# Mutating a minibinder against a thaumatin-like protein

The target is a thaumatin-like protein from Basidiomycota.

Target sequence: MKQAFVFIAQLFLASSIAARTFTIKNNCPFTIWPAHFTNPDSPARLTSQPAGWEAQQSSQKSFQVPDGWAGRFWGRRNCDFSKPGPTSCATGGCNGGLVCDSNTGSGVPPATLAEFKLNGDGGKDYYDVSNVDGSNLPVLISNNKGCPSPSCGKDLNPGCPDDRLKVRDGNGVTIGCLSACQANLDGNHGDSANCCTGSHNTPATCPKDGVQYYNFFKGNCPDAYAYAYDESSQSALWTCNQPADYTVTFCP

Starting binder: MLETRAERNKKILKKLKERIEKYFDEAKEKGKSIEETEKKAKEFYGNYSELPFNAIEIIKEIAEKRK

Predicted complex (target, then binder):
Amino acid sequence: MKQAFVFIAQLFLASSIAARTFTIKNNCPFTIWPAHFTNPDSPARLTSQPAGWEAQQSSQKSFQVPDGWAGRFWGRRNCDFSKPGPTSCATGGCNGGLVCDSNTGSGVPPATLAEFKLNGDGGKDYYDVSNVDGSNLPVLISNNKGCPSPSCGKDLNPGCPDDRLKVRDGNGVTIGCLSACQANLDGNHGDSANCCTGSHNTPATCPKDGVQYYNFFKGNCPDAYAYAYDESSQSALWTCNQPADYTVTFCP
Amino acid sequence: MLETRAERNKKILKKLKERIEKYFDEAKEKGKSIEETEKKAKEFYGNYSELPFNAIEIIKEIAEKRK
Repeated sequence: MKQAFVFIAQLFLASSIAARTFTIKNNCPFTIWPAHFTNPDSPARLTSQPAGWEAQQSSQKSFQVPDGWAGRFWGRRNCDFSKPGPTSCATGGCNGGLVCDSNTGSGVPPATLAEFKLNGDGGKDYYDVSNVDGSNLPVLISNNKGCPSPSCGKDLNPGCPDDRLKVRDGNGVTIGCLSACQANLDGNHGDSANCCTGSHNTPATCPKDGVQYYNFFKGNCPDAYAYAYDESSQSALWTCNQPADYTVTFCP
Repeated sequence: MLETRAERNKKILKKLKERIEKYFDEAKEKGKSIEETEKKAKEFYGNYSELPFNAIEIIKEIAEKRK
């Protein structure tokens, strides 16, 4: 009697979505506290790694991220988790403290973001480095498939162009540079050309020329988002046509 | 077809609105005032950094509707 190879058990095992390996590297000469947050409409949650951890200089951490995941990574600076919530860190803090709350624990600006939508439209990965909320650390996204590797690899803190954008530590050192949106430079977050809100809530009604300090962020980081609709520059949002593994490097 | 950040943000705001409605429902069950709940919701969701600042307006709208 021939034994038919039964694929029914393989179908149950193959129902799992393929995972990617993400590596978070701290190349900064100081400790940071990396964090992540899953977008509300993401079909998959990231549970293989706590949503925040301590990363000493020169350390790295690798973990599995499910296919279809949509979310962001960032680095937090000068943290003391004996204090409540989002003020535990000088930049990038979140609800929950060390481990960001899965529902509410997005990063407090300024924070340079590494953003992902895996297996998105057309089966592509979409990713970006974003200064829409400002910058606190240099960030690079790289991959193992020869796809684009966008970065904001320059430290924007020393050259932060306006005192109203600066976030300083207890010694007066600038450790973050807010966007004009997050600094509320036009005085109305609800109707802002800087934030692209209210009467400015479409690409047509929120052109880059109306965004204060666009040229500072885009000039220093031409591969990164400088404002909310910067995919229109064709130099902010990047794709990979193949499922890839990614590395997010702080201070590359 | 390429999904723009604006298109993604609209979907995220819709999902976030649903989460905030649930938060208000749970706060009501615990006897919290609408004013207290609105203040706490802004603390939890108002710093949602990927979105334009519509999260604050969504919270205000939800709170006003429940008065």

All structures here are computer models, and every effect on binding is predicted from them rather than measured.

## 1. I12->H

I12, on the binder's first helix, rests against target loop residues N39 and P40. With histidine there, predicted binding is weaker than for the starting design. The mutant cannot be placed reliably, but a polar ring may suit the target's proline less well than an aliphatic side chain does.

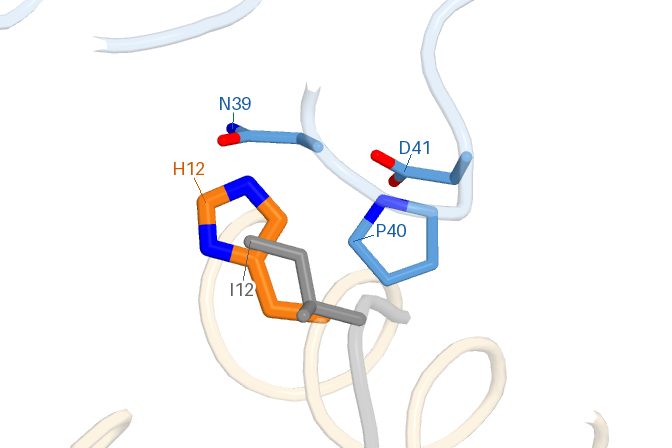
I12->H laid onto the earlier pose, with the old side chain gray, the new one orange, and target N39, P40 and D41 blue. Each close-up shows one of several predicted models, with close polar atoms joined by dashes; the text follows the consensus of the predictions, so the two can differ.

## 2. K11->R

Next door, binder K11 only grazes target D41. The arginine mutant underperforms in silico and has no trustworthy pose. The charge is unchanged, and so light a contact does not explain the loss.

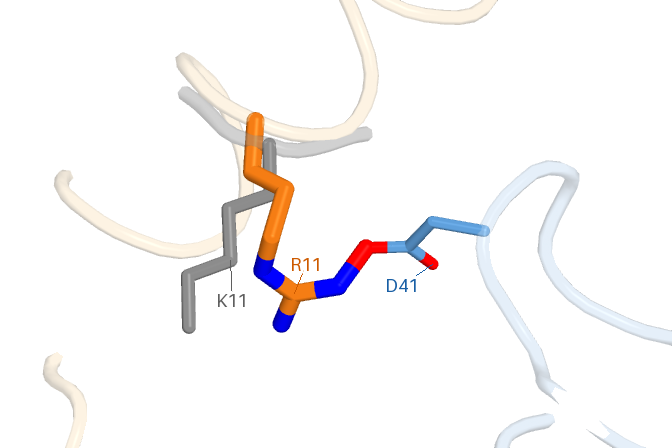
K11->R beside target D41.

## 3. K15->E

A turn further along, binder K15 lies against target P40 and D41. Reversing its charge is predicted to weaken binding. The new geometry is uncertain, though repulsion between the glutamate and D41 is a reasonable guess.

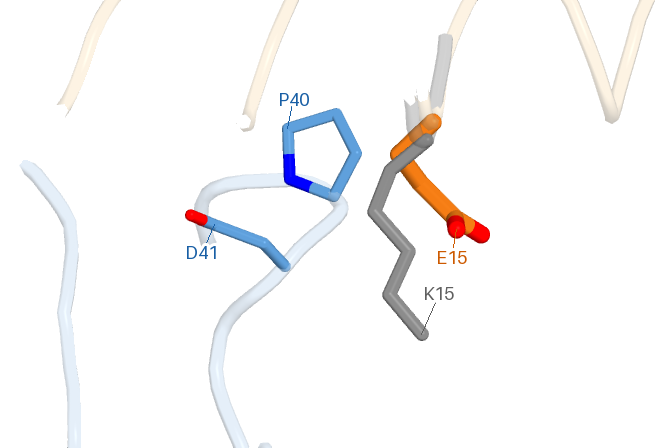
K15->E with target P40 and D41.

## 4. R5->Y and S49->P

Binder R5, at the start of helix 1, forms salt bridges with target strand residues E115 and D128 and touches Y225 and A228. Binder loop residue S49 hydrogen-bonds to target D133. The double mutant is inferior by the score, so the starting design remains the running best. No dependable pose emerges. Losing either the charge or the hydroxyl could be responsible, as could stiffening the loop.

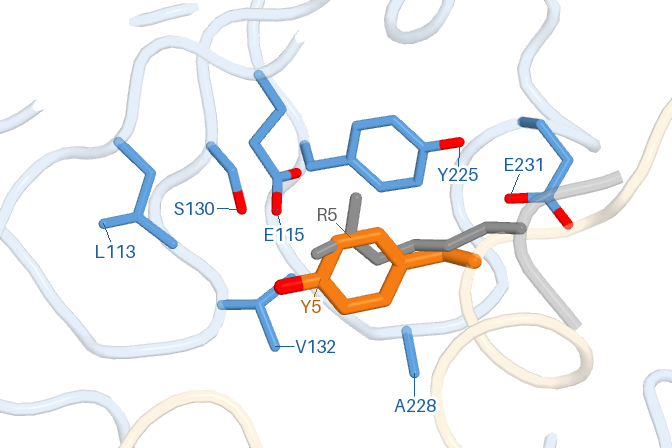
R5->Y among target E115, Y225, A228 and their neighbours.

## 5. R5->K

The same arginine, paired with target E115 and D128, now becomes lysine. Predicted binding is much stronger, and this mutant becomes the running best. K5 keeps the E115 salt bridge and the Y225 contact, while binder E3 gains a contact with target Y126. A slimmer cation may fit this acidic site more comfortably and let the nearby N-terminus settle.

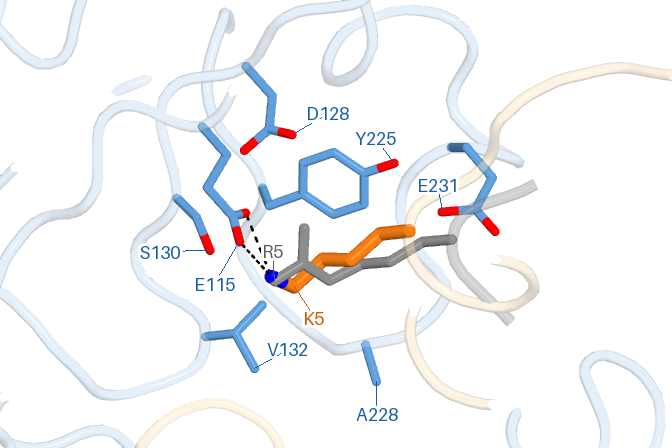
R5->K with target E115, D128, Y225 and surrounding residues.

## 6. R8->L and K11->R

In the running best, helix 1 residue R8 forms a salt bridge with target D128, and binder K11 leans on target D41. Mutating both is predicted to weaken binding sharply, and leaves the pose unresolved. The lost ion pair is a plausible cause, but this mutant cannot separate the two mutations.

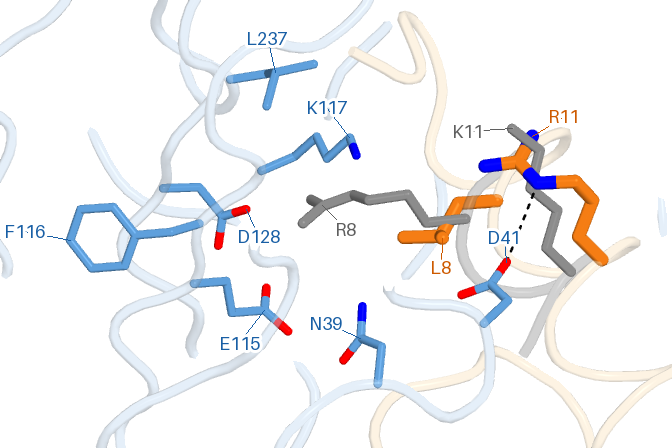
R8->L and K11->R near target D41, K117 and D128.

## 7. N47->W

N47, in the binder loop after helix 2, skims the target stretch from S106 to P109. The tryptophan mutant outperforms the running best in silico and replaces it. W47 lies against target V108, and its backbone hydrogen-bonds to S106. Binder S49 also gains a backbone bond to S106, while K5 gains a salt bridge to target D128 and a backbone bond to Y225. Added nonpolar contact may help seat the whole binder.

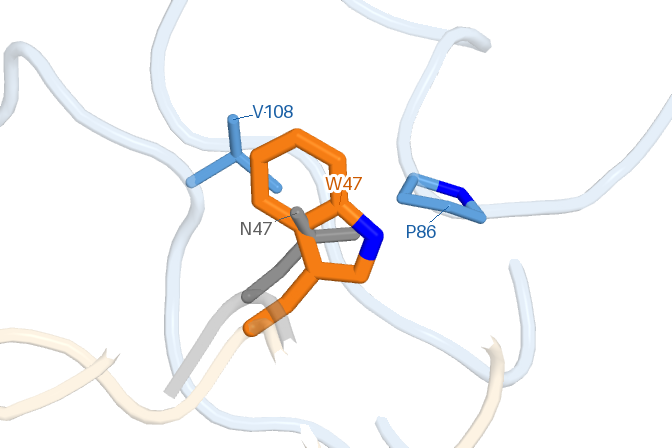
N47->W beside target P86 and V108.

## 8. N54->Q

Binder N54, on helix 3, scarcely reaches target T197. Lengthening it to glutamine makes predicted binding far weaker. There is no reliable model of the complex, but since the amide is retained, the extra length or flexibility may be the trouble.

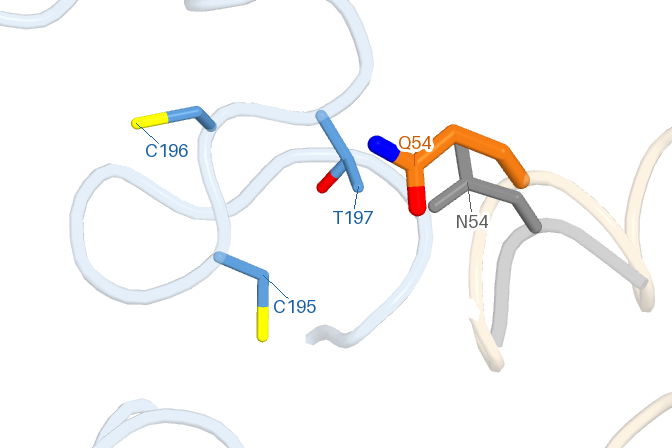
N54->Q with target C195, C196 and T197.

## 9. R8->L

Binder R8 is now mutated alone, in a design where it only brushes target E115, F116, K117 and D128. Leucine is far inferior by the score. L8 touches target N39, while binder E3 loses target K117 and G120, and binder T4 loses target L237. A positive charge near the acidic strands probably matters even without a steady salt bridge.

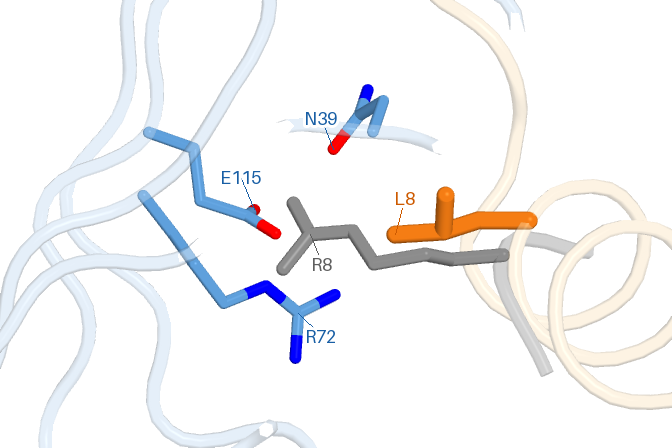
R8->L with target N39, R72 and E115, the old binder laid onto the new pose.

## 10. S49->A

Binder loop residue S49 holds target S106 through a backbone hydrogen bond. The alanine mutant underperforms badly in silico. That bond survives, although binder R19 loses its packing against target N103. The hydroxyl may help organize this polar patch, but the contacts hardly account for so large a drop.

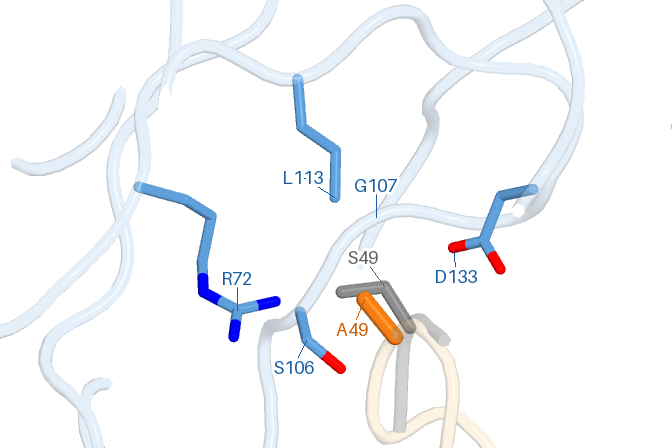
S49->A among target R72, S106, D133 and nearby residues.

## 11. E43->H

E43, on binder helix 2, makes only glancing contact with target N95. Histidine is predicted to weaken binding greatly. The mutant has no convincing pose, and the old contact offers no explanation.

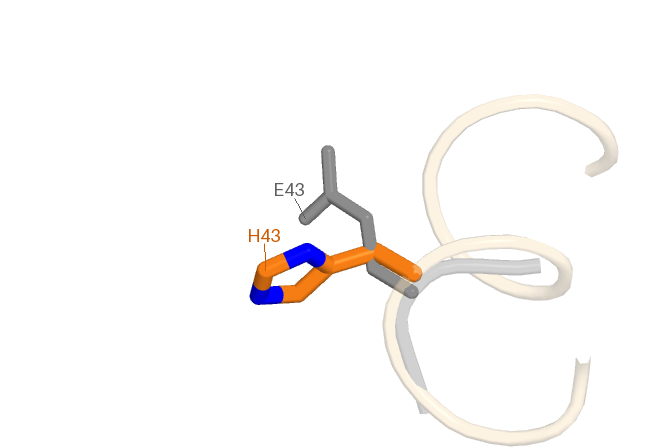
E43->H laid onto the earlier pose, with no target residue close enough to draw.

## 12. M1->R and E3->K

In the binder's N-terminal loop, M1 has no steady partner. E3 touches target K117, G120, D121 and Y126, and hydrogen-bonds to the D121 backbone. Predicted binding is much weaker with both positions made basic, and the pose is uncertain. A lysine near target K117 could be repelled, though the mutation at position 1 may share the blame.

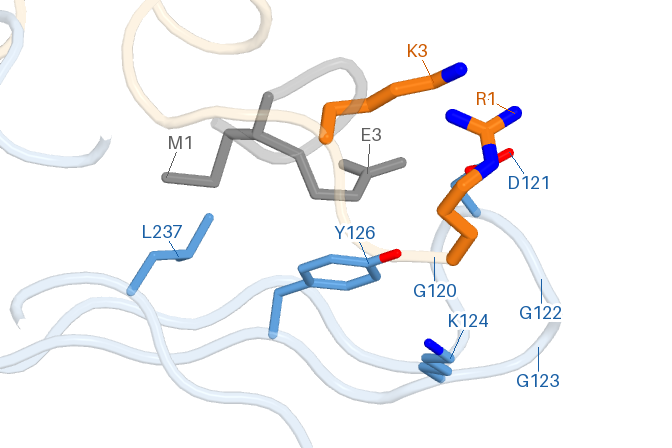
M1->R and E3->K laid onto the earlier pose, near target G120, D121 and Y126.

## 13. P52->L

Binder P52, early in helix 3, lightly touches target Q182. The leucine mutant is inferior by the score. L52 engages Q182 no better, and the N-terminal loop loses packing against target K117, G120 and L237 while gaining a backbone bond to Y126. Proline may be useful mainly for shaping the start of the helix.

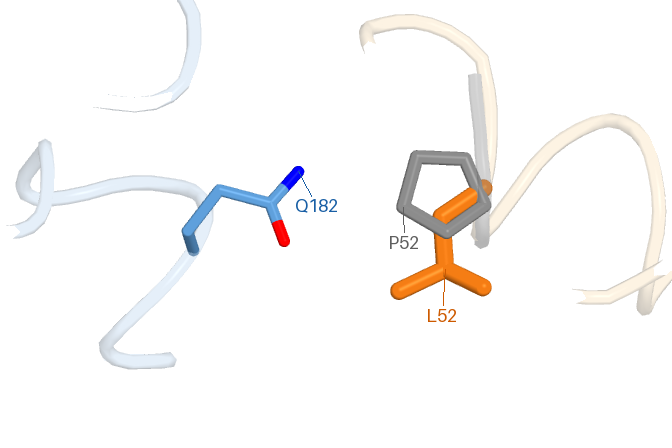
P52->L beside target Q182.

## 14. F44->L

F44, on binder helix 2, meets target N95 through a backbone hydrogen bond. Leucine is predicted to strengthen binding and is carried forward. L44 keeps that bond and settles against target T104. Further off, binder K5 gains a hydrogen bond to target S130 and binder R8 reaches target K117, though some N-terminal packing is lost. The smaller hydrophobe may fit these target loops better.

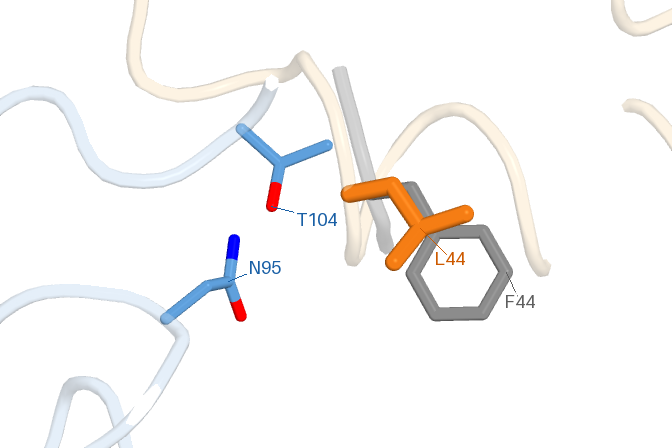
F44->L with target N95 and T104.

## 15. T4->H

Binder T4, just before helix 1, sits against target E231. The histidine mutant underperforms by a wide margin in silico. H4 and the K5 backbone both gain hydrogen bonds to E231, but the backbone of binder A6 loses its own. The contacts of K5 with target S130 and of R8 with target K117 also vanish. The larger ring probably makes its bond at the cost of displacing its neighbours.

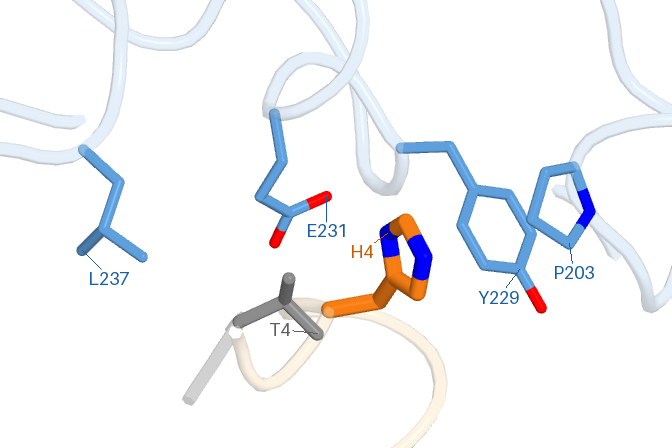
T4->H among target P203, Y229, E231 and L237.

## 16. W47->N and N54->P

Binder loop residue W47, which touches target V108 and bonds through its backbone to S106, returns to asparagine. In helix 3, N54, still barely reaching target T197, becomes proline. The pair is superior by the score and gives the new running best. N47 keeps the S106 bond without the V108 packing, and P54 now rests on T197. Proline may steady the early helix while supplying a compact nonpolar surface, but neither mutation is tested alone in this background.

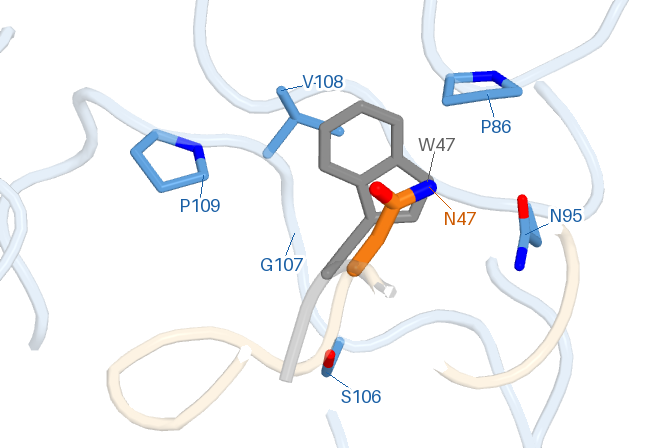
W47->N near target P86, N95, S106 and V108.

## 17. K5->R

Binder K5, now paired with target E115 and D128 and lying against Y225, reverts to arginine. Predicted binding is far weaker, so lysine stays. R5 keeps E115 and Y225 and adds A228, but loses the D128 bridge. Binder A6 also loses its backbone bond to target E231, while binder S49 gains a bond to target D133. Arginine did reach D128 in the starting design and still trailed lysine, so shape seems a likelier explanation than that bridge alone.

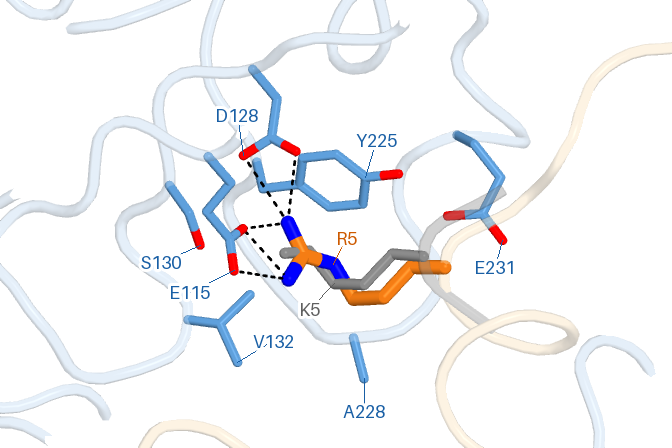
K5->R with target E115, D128, Y225, A228 and E231.

## The final design

The overall best is mutant 16, which differs from the start by R5->K, F44->L and N54->P. Its predicted binding is far stronger than the starting design's, and its interface is modelled with confidence.

Final binder: MLETKAERNKKILKKLKERIEKYFDEAKEKGKSIEETEKKAKELYGNYSELPFPAIEIIKEIAEKRK

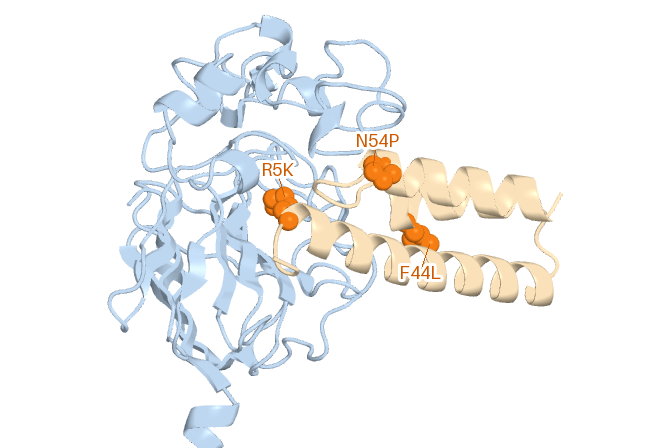
The final complex, with the target pale blue, the binder pale orange, and side chains that differ from the start as orange spheres.

## What this target wants from a binder

The predictions favor positive charge facing the target's acidic strand residues E115 and D128. Lysine at binder position 5 is the clearest preference, beating arginine in two backgrounds, and arginine at 8 does far better than leucine. Further along helix 1, they favor K11, an aliphatic I12 and a basic K15 against the target's N39 to D41 loop.

Against the target loops around N95, T104 and S106, the models prefer leucine to phenylalanine at binder position 44, and serine to alanine at 49. Position 47 bonds through its backbone with either asparagine or tryptophan, though tryptophan does better in the only isolated comparison. Proline is favored over leucine at 52, and proline at 54 has support as part of a pair. The final model also puts binder Y48 on target F37 and P40, binder E50 on target L113 and V132, and binder F53 on target Q182 and H189, but these positions are untested.

The predictions argue against an acid at 15, a doubly basic replacement at 1 and 3, glutamine at 54, and histidine at 4, 12 or 43. They also counsel against treating lysine and arginine as interchangeable, or valuing a new hydrogen bond without checking what its neighbours lose.